Substitutions in a minibinder against a bacterial YCII-related domain-containing protein

The surface covered by the binder comprised one face of a helix, the loop leading into it, and nearby strand and loop residues of a bacterial YCII-related domain-containing protein. The 93-residue minibinder met this surface with its first and third helices. All structures and effects were computed, and none was measured experimentally.

Target sequence: MKQYLLSVHDVEGAPTPSDEETQIMFRETGRIIDDMRAAGAWVFAGGLTSPDSATVVRVENGATSMSDGPFAETKEHIAGFWVIKCADLDAALAWAERCAAACGPVEVRPFDDLSQA

Starting binder, the first lead: SEEEEIAAESARLRQEVFDEFMALMRELSEIEDLEEKDAFIDEIEEKLREAHDAVPPEHDTVLGTVALATFINRRMRGENRRELREERRRRGQ

This is the structural model for those sequences.
């Protein structure tokens, strides 16, 4: 089994989902979660705070600096994620398609996985 | 089975969090004053933080519902603050 990060992204200025859209998102993500657990694909998931709460820590020649804000200045930023385990990328993309239909665009990135036997 | 019972309880808790959030959103929709709306959005954010902190480890999928609610509340804050800035600009403030 291989692990994949499915990252959900938010875009500044995007419209708020309607109440009906929100109910659909809730129902569909609940189904996806239940199916992932039943298939043994669920590892972890979470939401992230806004980029305004981010801190970047750098160490240069033994000196630490800390700056507010996200690492990259962009209008698009990670808002949440799923970590899943499945047989291959095709399986991960099938899960990602369901997630994207429910939550918006999803980026799939394989873990660099030499430590998984 | 015990795993099925935990999953059913998790689903019940997710529904409870969602229903409470939707009730707050309906209350928010009755507020016309944009500054009052901004303050209520902040109250919702704090309630969501409390809900996040109260989630038992064995029901970690409930954090997904709290995250969804938080995402929507933050979209509402962005919209409301853009509208507030526009209103203030029109009034010359």
């Amino acid at each position: 089994m291989k692990q994949y990060l499915l990252s959900v992204h938010d875009v500044e200025g995007a419209p708020t989902p309607s109440d009906e859209e929100t109910q659909i998102m809730f129902r569909e993500t609940g189904r996806i979660i239940d199916d992932m657990r039943a298939a043994g694909a669920w590892v972890f998931a979470g939401g992230l705070t806004s980029p305004d709460s981010a801190t970047v820590v750098r160490v240069e020649n033994g000196a630490t600096s800390m700056s507010d804000g996200p690492f990259a200045e962009t209008k698009e930023h990670i808002a949440g994620f799923w970590v899943i385990k499945c047989a291959d990328l095709d399986a991960a993309l099938a899960w990602a398609e369901r997630c994207a239909a429910a939550c918006g665009p999803v980026e799939v990135r394989p873990f660099d996985d030499l430590s998984q036997a | 089975s015990e795993e099925e019972e935990i999953a059913a309880e998790s689903a019940r808790l997710r529904q409870e969090v969602f229903d409470e959030f939707m009730a707050l959103m309906r209350e928010l929709s009755e507020i016309e004053d944009l500054e009052e709306k901004d303050a209520f959005i902040d109250e919702i954010e704090e309630k969501l933080r409390e809900a996040h902190d109260a989630v038992p480890p064995e029901h970690d999928t409930v954090l997904g519902t709290v995250a969804l609610a938080t995402f929507i509340n933050r979209r509402m804050r962005g919209e409301n603050r853009r509208e507030l800035r526009e209103e203030r600009r029109r009034r010359g403030q």

Initially, binder residues Arg14, Gln15, Phe18, Thr65 and Leu68 surrounded target Phe26, while Arg14, Asp60 and Arg75 formed salt bridges. Residues below belong to the binder unless assigned to the target.

Step 1. Histidine was put in place of Phe18, and tyrosine in place of both Thr61 and Arg75. Phe18 had rested on target Thr22, Gln23 and Phe26, and Thr61 on target Ile33 and Trp42. Arg75 had paired with target Asp10 and held the target loop from Ala14 to Thr16. The variant ranked far worse. It could not be placed reliably on the target, so the damage could not be traced to particular contacts.

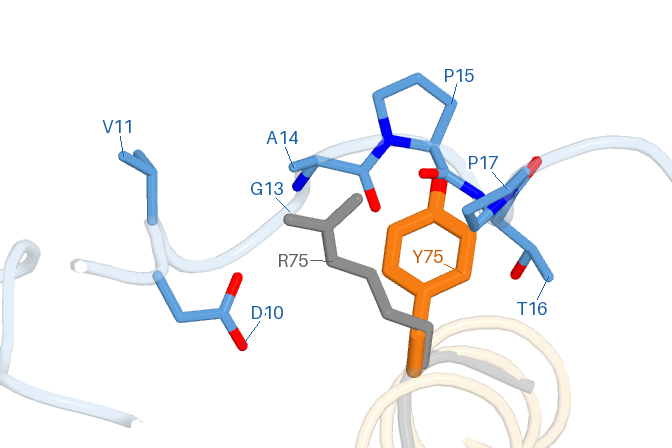
Tyrosine (orange) in place of Arg75 (gray), overlaid on the earlier pose, with target residues including Asp10 and Thr16 in blue. Here and below, any dashes link polar atoms that lie close in one sampled model; the text follows the consensus of the predictions, so the two can differ.

Step 2. Lysine was tried in place of Glu79, which had hydrogen-bonded to target Thr16, with tyrosine in place of Arg82, which had grazed target Gly13. The predicted effect was strongly negative. Lys79 lay against target Thr16 without hydrogen bonds, and Tyr82 found no lasting partner. Losing those bonds may have outweighed the contacts gained elsewhere.

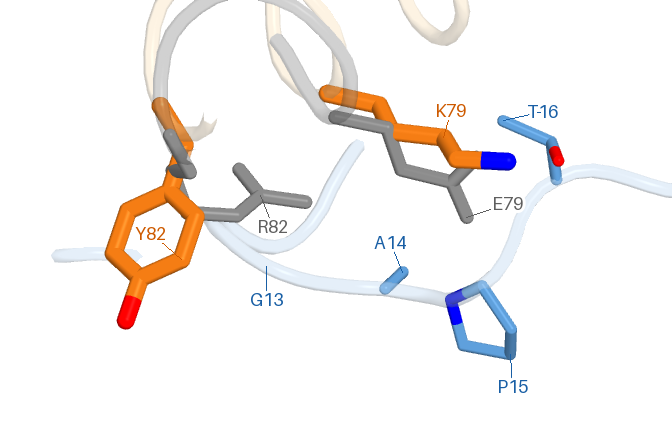
Lysine in place of Glu79 and tyrosine in place of Arg82, beside target Gly13 to Thr16.

Step 3. Arginine was introduced in place of Met25 and valine in place of Ala69, neither old residue having held the target steadily. The design ranked better and became the current lead. Arg25 formed a salt bridge with target Asp19 and hydrogen bonds to target Thr22 and the backbone of target Pro17. Val69 stayed out of contact, so the long, charged arginine reaching the acidic start of the target helix was the likelier contributor.

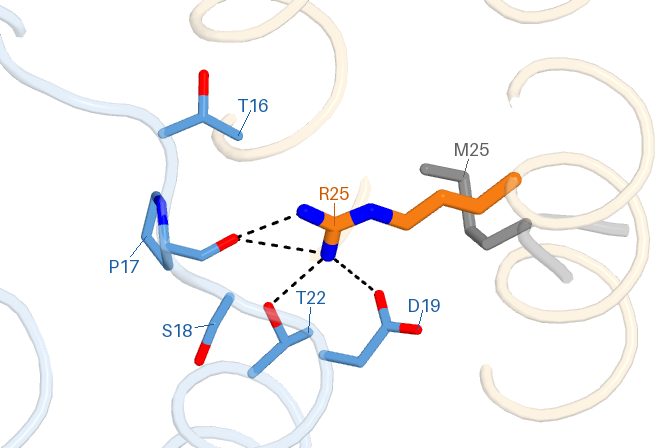
Arginine in place of Met25, with target Pro17, Asp19 and Thr22.

Step 4. This step put valine in place of Gly64, phenylalanine in place of Arg75 and isoleucine in place of Arg77. Only Arg75 had engaged the target, at Asp10 and the adjoining loop. The combination was superior by the score and was carried forward. Val64 nestled against target Ile33, Trp42 and Trp82, Phe75 lay along the target loop, and Ile77 made no stable contact. Covering a hydrophobic patch that glycine had left open plausibly compensated for the lost salt bridge.

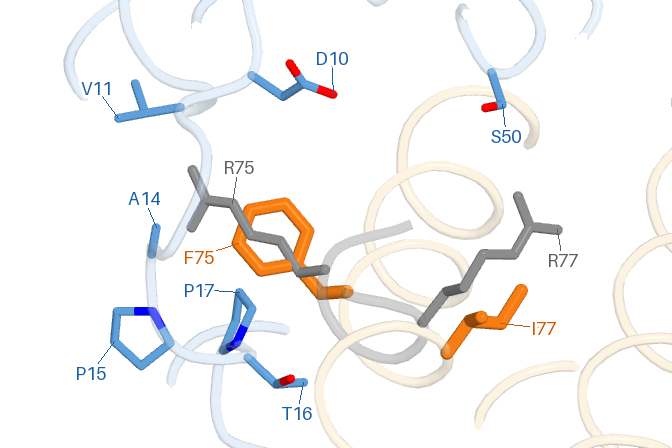
Phenylalanine in place of Arg75 and isoleucine in place of Arg77, with target Asp10, Ala14 to Pro17 and Ser50.

Step 5. Phenylalanine went in place of Arg25, the partner of target Pro17, Asp19 and Thr22, and arginine in place of Phe75, which had lined the target loop. The pair was predicted to be very harmful. Arg75 regained its salt bridge to target Asp10, but Phe25 had no steady contact and the binder shifted. An aromatic ring cannot reproduce the polar bonds of Arg25, which probably helped to set the pose.

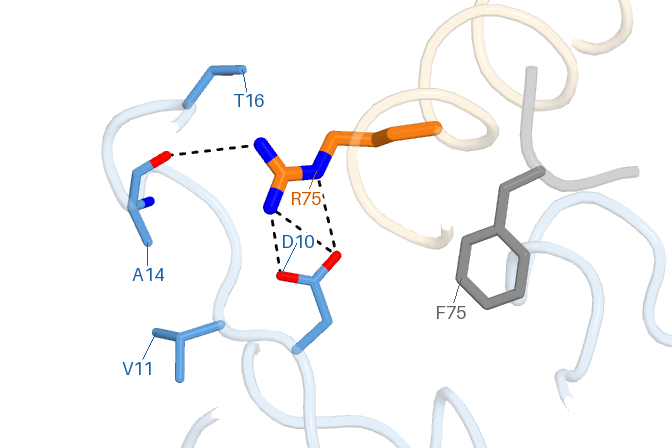
Arginine in place of Phe75 near target Asp10 and Ala14, with the earlier binder overlaid on the new pose.

Step 6. Arginine was again put in place of Phe75, which had contacted target Ala14 to Pro17, now with arginine in place of Glu83, which had no regular partner. The variant was predicted to bind more tightly and became the current lead. Arg75 recovered its bonds to target Asp10 and the backbone of target Pro15, while Arg83 remained unengaged. Those bonds may explain the gain, although the charge reversal at 83 could have contributed. The contrast with step 5 implicated the loss of Arg25 there.

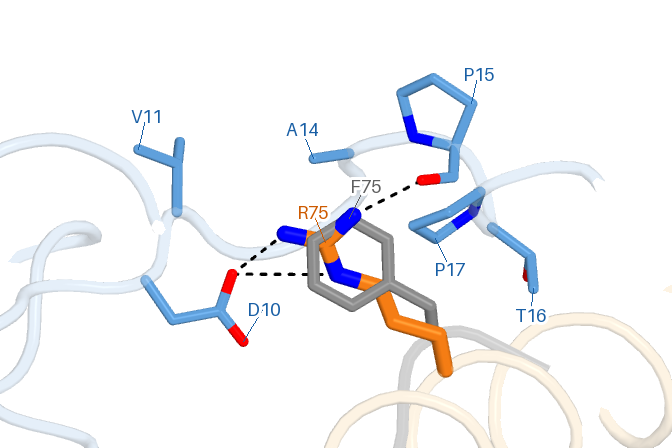
Arginine in place of Phe75, with target Asp10 and Ala14 to Pro17.

Step 7. Leucine was tested in place of Arg14, and isoleucine in place of Val64. Arg14 had touched target Ile33 and paired with target Asp34, while Val64 had sat among target Thr29, Ile33, Trp42 and Trp82. The result was far inferior by the score. Leu14 touched only target Phe26, whereas Ile64 kept the valine's partners and added target Ala45. The missing salt bridge was a likely cause, though isoleucine may also have fitted less well.

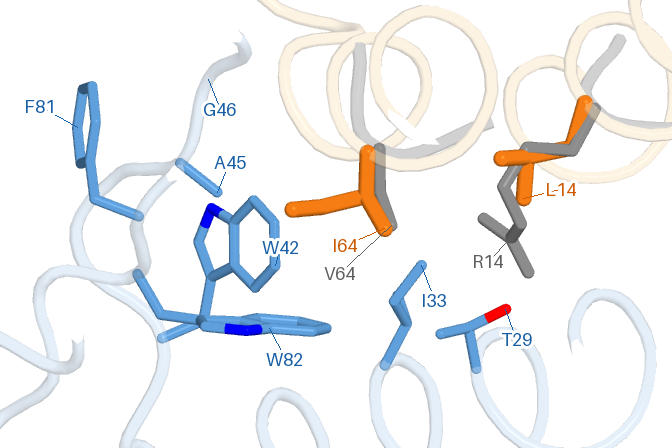
Isoleucine in place of Val64 and leucine in place of Arg14, with target Ile33, Trp42, Ala45 and Trp82.

Step 8. The variant carried isoleucine in place of Phe18, which had spanned target Thr22, Gln23 and Phe26, and serine in place of Val64, the occupant of the hydrophobic patch. It ranked far worse than the current lead. Ile18 retained only target Phe26, and Ser64 only target Ile33. Both smaller side chains presumably buried less surface, and a hydroxyl is a poor match for nonpolar surroundings.

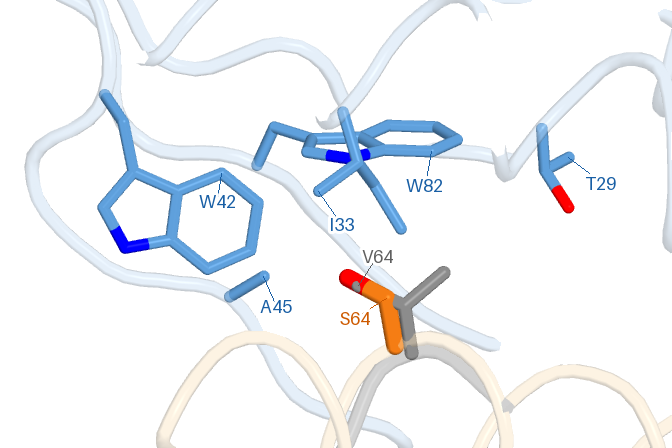
Serine in place of Val64, with target Thr29, Ile33, Trp42 and Trp82.

Step 9. The same contacts with the target helix and hydrophobic patch were altered by glutamate in place of Phe18 and tryptophan in place of Val64. Weaker binding was predicted. Glu18 reached only target Phe26. Trp64 met target Ile33, Gly46 and Trp82 but not target Thr29 or Trp42, and Leu63 left target Phe44. The large ring seemed to rearrange the packing, though its effect could not be separated from the loss of Phe18.

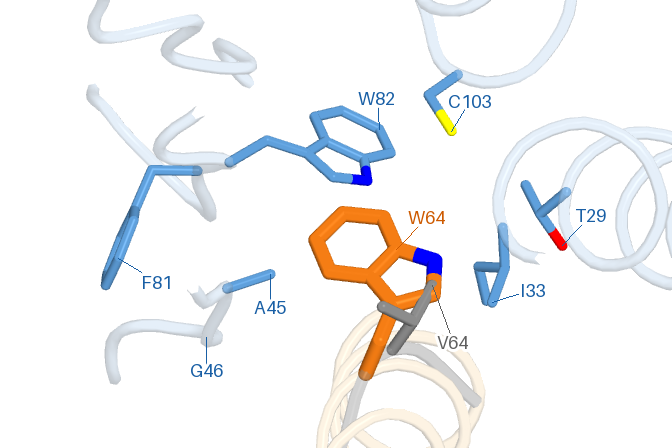
Tryptophan in place of Val64, with target Ile33, Gly46 and Trp82.

Step 10. Phenylalanine was put in place of Gln15, a neighbour of target Phe26, and leucine in place of both Ala67 and Met76. Ala67 had brushed target Gly46 and Gly47, and Met76 target Thr16. The predicted effect was negative. Each new side chain packed against its predecessor's partners, while Leu63 lost target Phe44. These contacts did not clearly explain the decline.

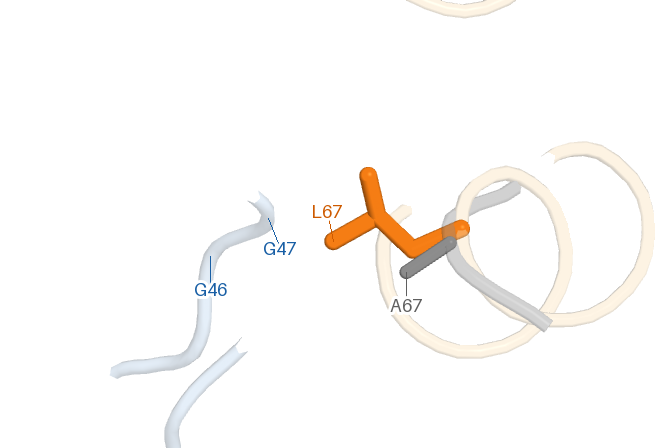
Leucine in place of Ala67, beside target Gly46 and Gly47.

Step 11. Arginine in place of Lys37, in the second helix, was combined with leucine in place of Val69. Neither position had been in sustained contact with the target. The substitutions were predicted to be harmless, with no clear gain, and were not kept. Both new residues also stayed off the interface, which probably explained the indifference.

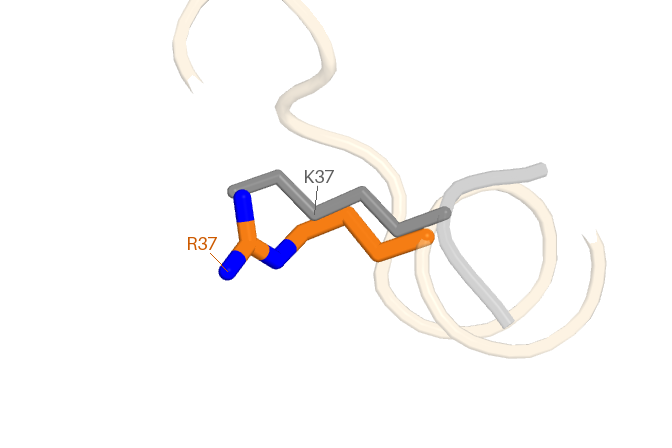
Arginine in place of Lys37, with no target residue near enough to be drawn.

Step 12. This step introduced alanine in place of Phe18, methionine in place of Asp60 and isoleucine in place of Thr65. Phe18 and Thr65 had both rested on target Phe26, and Asp60 had bonded to target Arg37 and Trp42. The design ranked worse. Ala18 no longer reached target Thr22 or Gln23, Met60 disengaged, and Ile65 added target Thr29. New packing by Phe21 and Met22 may have partly offset the lost ring and salt bridge.

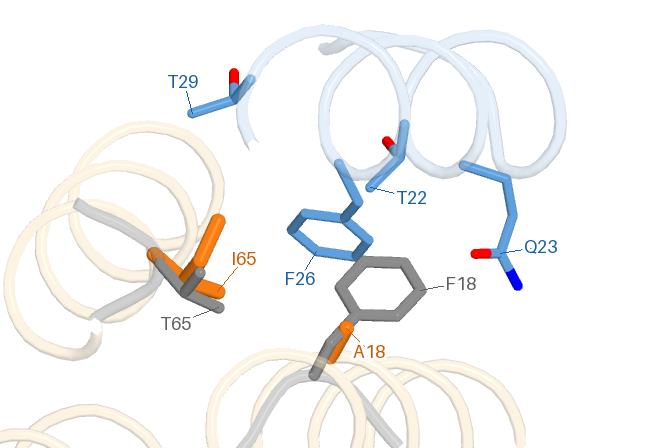
Alanine in place of Phe18 and isoleucine in place of Thr65, with target Thr22, Gln23, Phe26 and Thr29.

Step 13. Phenylalanine was tried in place of Arg25, isoleucine in place of Val64 and methionine in place of Leu68. On the target, the old residues had engaged the Asp19 region, the hydrophobic patch, and Met25 and Phe26, respectively. The variant was predicted to bind much more weakly. In a shifted pose, Phe25 lacked a partner, Ile64 met target Trp42 and Ala45, and Met68 moved to target Gly46 and Trp82. The resemblance to step 5 pointed to the loss of Arg25, without clearing the other substitutions.

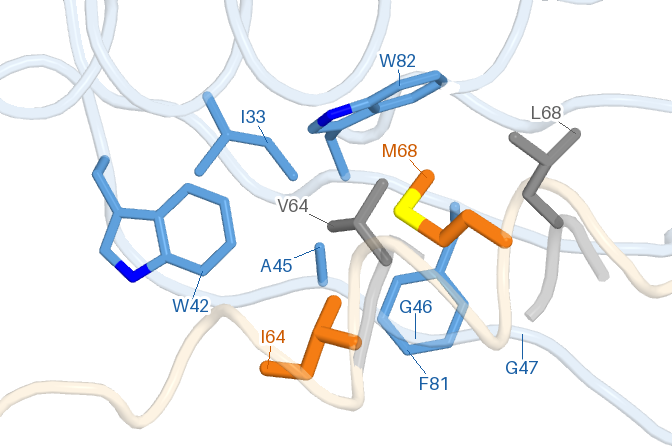
Isoleucine in place of Val64 and methionine in place of Leu68, with target Trp42, Ala45, Gly46 and Trp82.

Step 14. Glutamate went in place of Asp60, arginine in place of Leu63 and valine in place of Ile72. Asp60 had bonded to target Arg37 and Trp42, Leu63 had touched target Phe44, and Ile72 target Pro17 and Thr22. The design ranked about the same, and the current lead stood. Glu60 and Arg63 preserved the earlier contacts, while Val72 kept only target Pro17. Retaining an acid at 60 and an aliphatic stretch at 63 apparently sufficed.

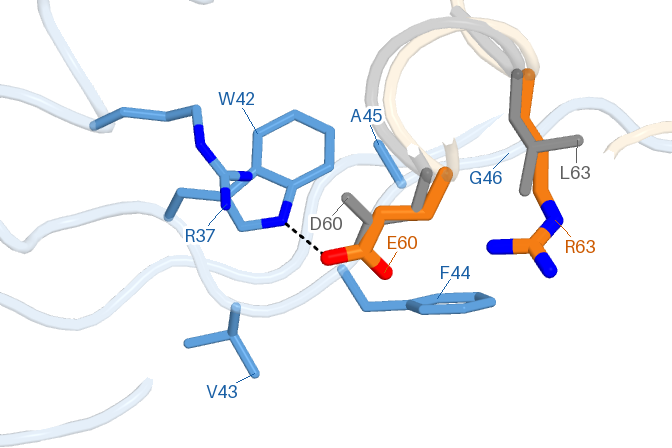
Glutamate in place of Asp60 and arginine in place of Leu63, with target Arg37, Trp42 and Phe44.

Step 15. Serine was put in place of Met22, which had leaned on target Asp19, and aspartate in place of Arg75, the partner of target Asp10 and the loop. Together they were predicted to be harmful. Ser22 lost contact, and Asp75 brought a negative charge close to target Asp10. Repulsion probably contributed, perhaps softened by a new salt bridge from Arg74 to that target residue.

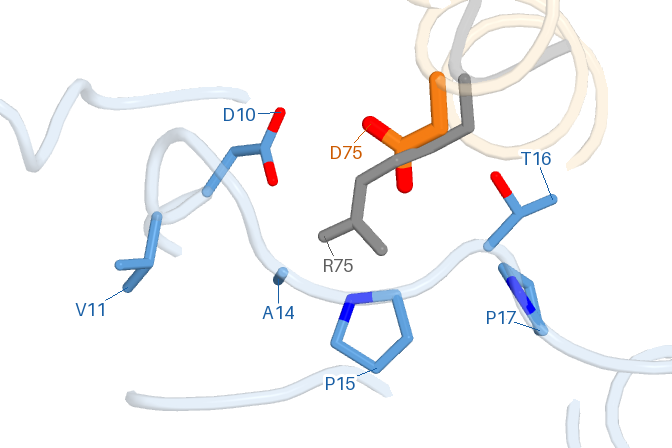
Aspartate in place of Arg75, with target Asp10 and Ala14 to Pro17.

Step 16. Tyrosine in place of Arg14, which had paired with target Asp34, accompanied threonine in place of Glu79, which had hydrogen-bonded to target Thr16. The variant was inferior by the score. Thr79 maintained that hydrogen bond. Tyr14 lay across target Phe26, Gly30 and Ile33 and bonded to the glycine's backbone. As in step 7, packing seemed not to replace the salt bridge.

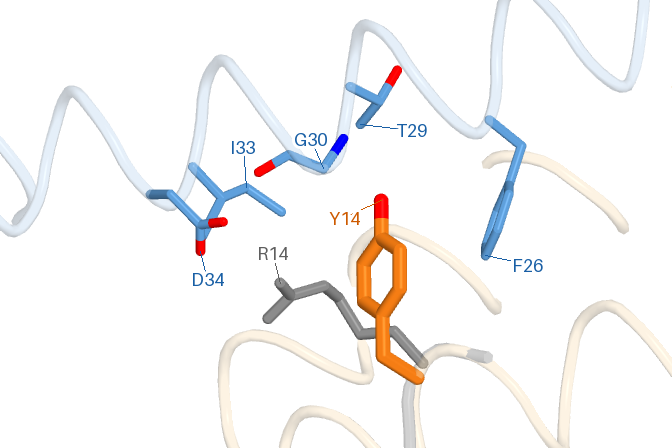
Tyrosine in place of Arg14, with target Phe26, Gly30, Ile33 and Asp34.

Step 17. Leucine was tested in place of Arg25, and valine in place of Ile72. Both old residues had contacted target Pro17 and Thr22, and Arg25 also target Asp19. The predicted effect was large and negative. Leu25 had no lasting contact, Val72 touched target Thr16 and Pro17, and the binder moved again. Because Val72 had been tolerated in step 14, removal of Arg25 was the more probable cause.

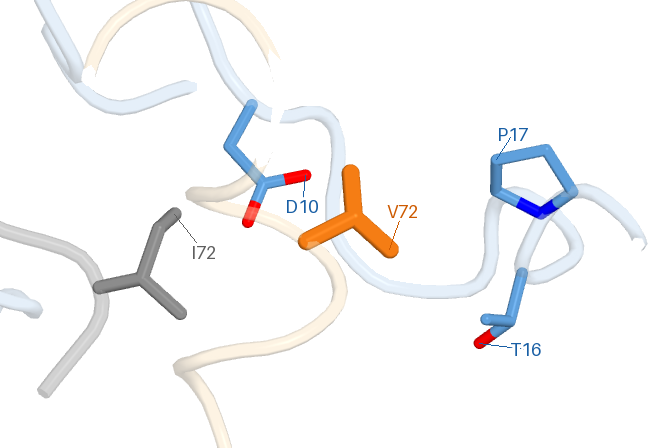
Valine in place of Ile72 near target Asp10, Thr16 and Pro17, with the earlier binder overlaid on the new pose.

Step 18. Alanine went in place of Arg74, which had touched target Thr49 and bonded to the backbone of target Leu48, and leucine in place of Met76, which had skimmed target Thr16. The predicted effect was about neutral, and neither was retained. Ala74 lost contact, while Leu76 settled against target Thr16. Either Arg74 contributed little or the leucine compensated for it.

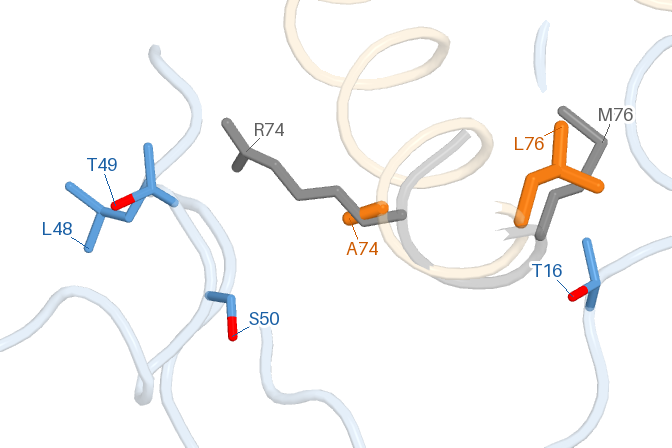
Alanine in place of Arg74 and leucine in place of Met76, with target Thr16, Leu48 and Thr49.

The best design overall came from step 6. It carried Arg25, Val64, Val69, Ile77 and Arg83, with the original Arg75 restored. It ranked far better than the starting binder, and its interface was predicted with confidence.

Final binder: SEEEEIAAESARLRQEVFDEFMALRRELSEIEDLEEKDAFIDEIEEKLREAHDAVPPEHDTVLVTVALVTFINRRMIGENRRRLREERRRRGQ

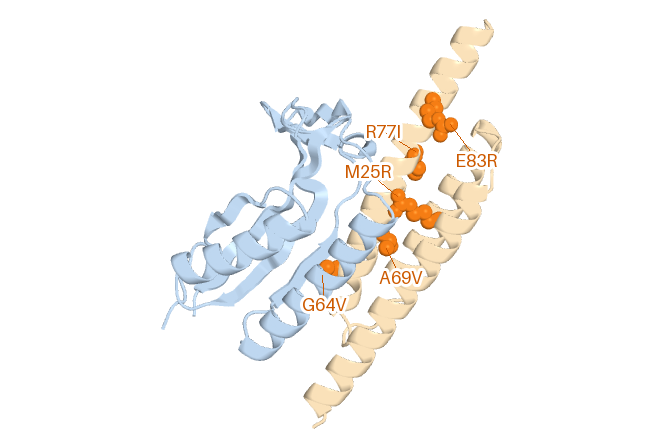
The final complex, with the target pale blue, the binder pale orange and side chains differing from the start as orange spheres.

Since substitutions were always combined, the preferences of single positions remained inferences. The predictions favored a nonpolar centre, with Phe18 and Leu68 around target Phe26 and a compact valine at 64 against target Thr29, Ile33, Trp42 and Trp82. Around it they favored complementary charges: arginines at 14, 25 and 75 facing target Asp34, Asp19 and Asp10, respectively, and either acid at 60 facing target Arg37. Position 79 appeared to need a side chain that hydrogen-bonded to target Thr16, whereas 37, 63, 69, 72 and 74 tolerated some change. The predictions argued against nonpolar residues at 25, which always accompanied a shifted pose and a large decline. They also disfavored designs that removed the charge at 14, replaced Phe18 or Val64, or set an acid beside target Asp10.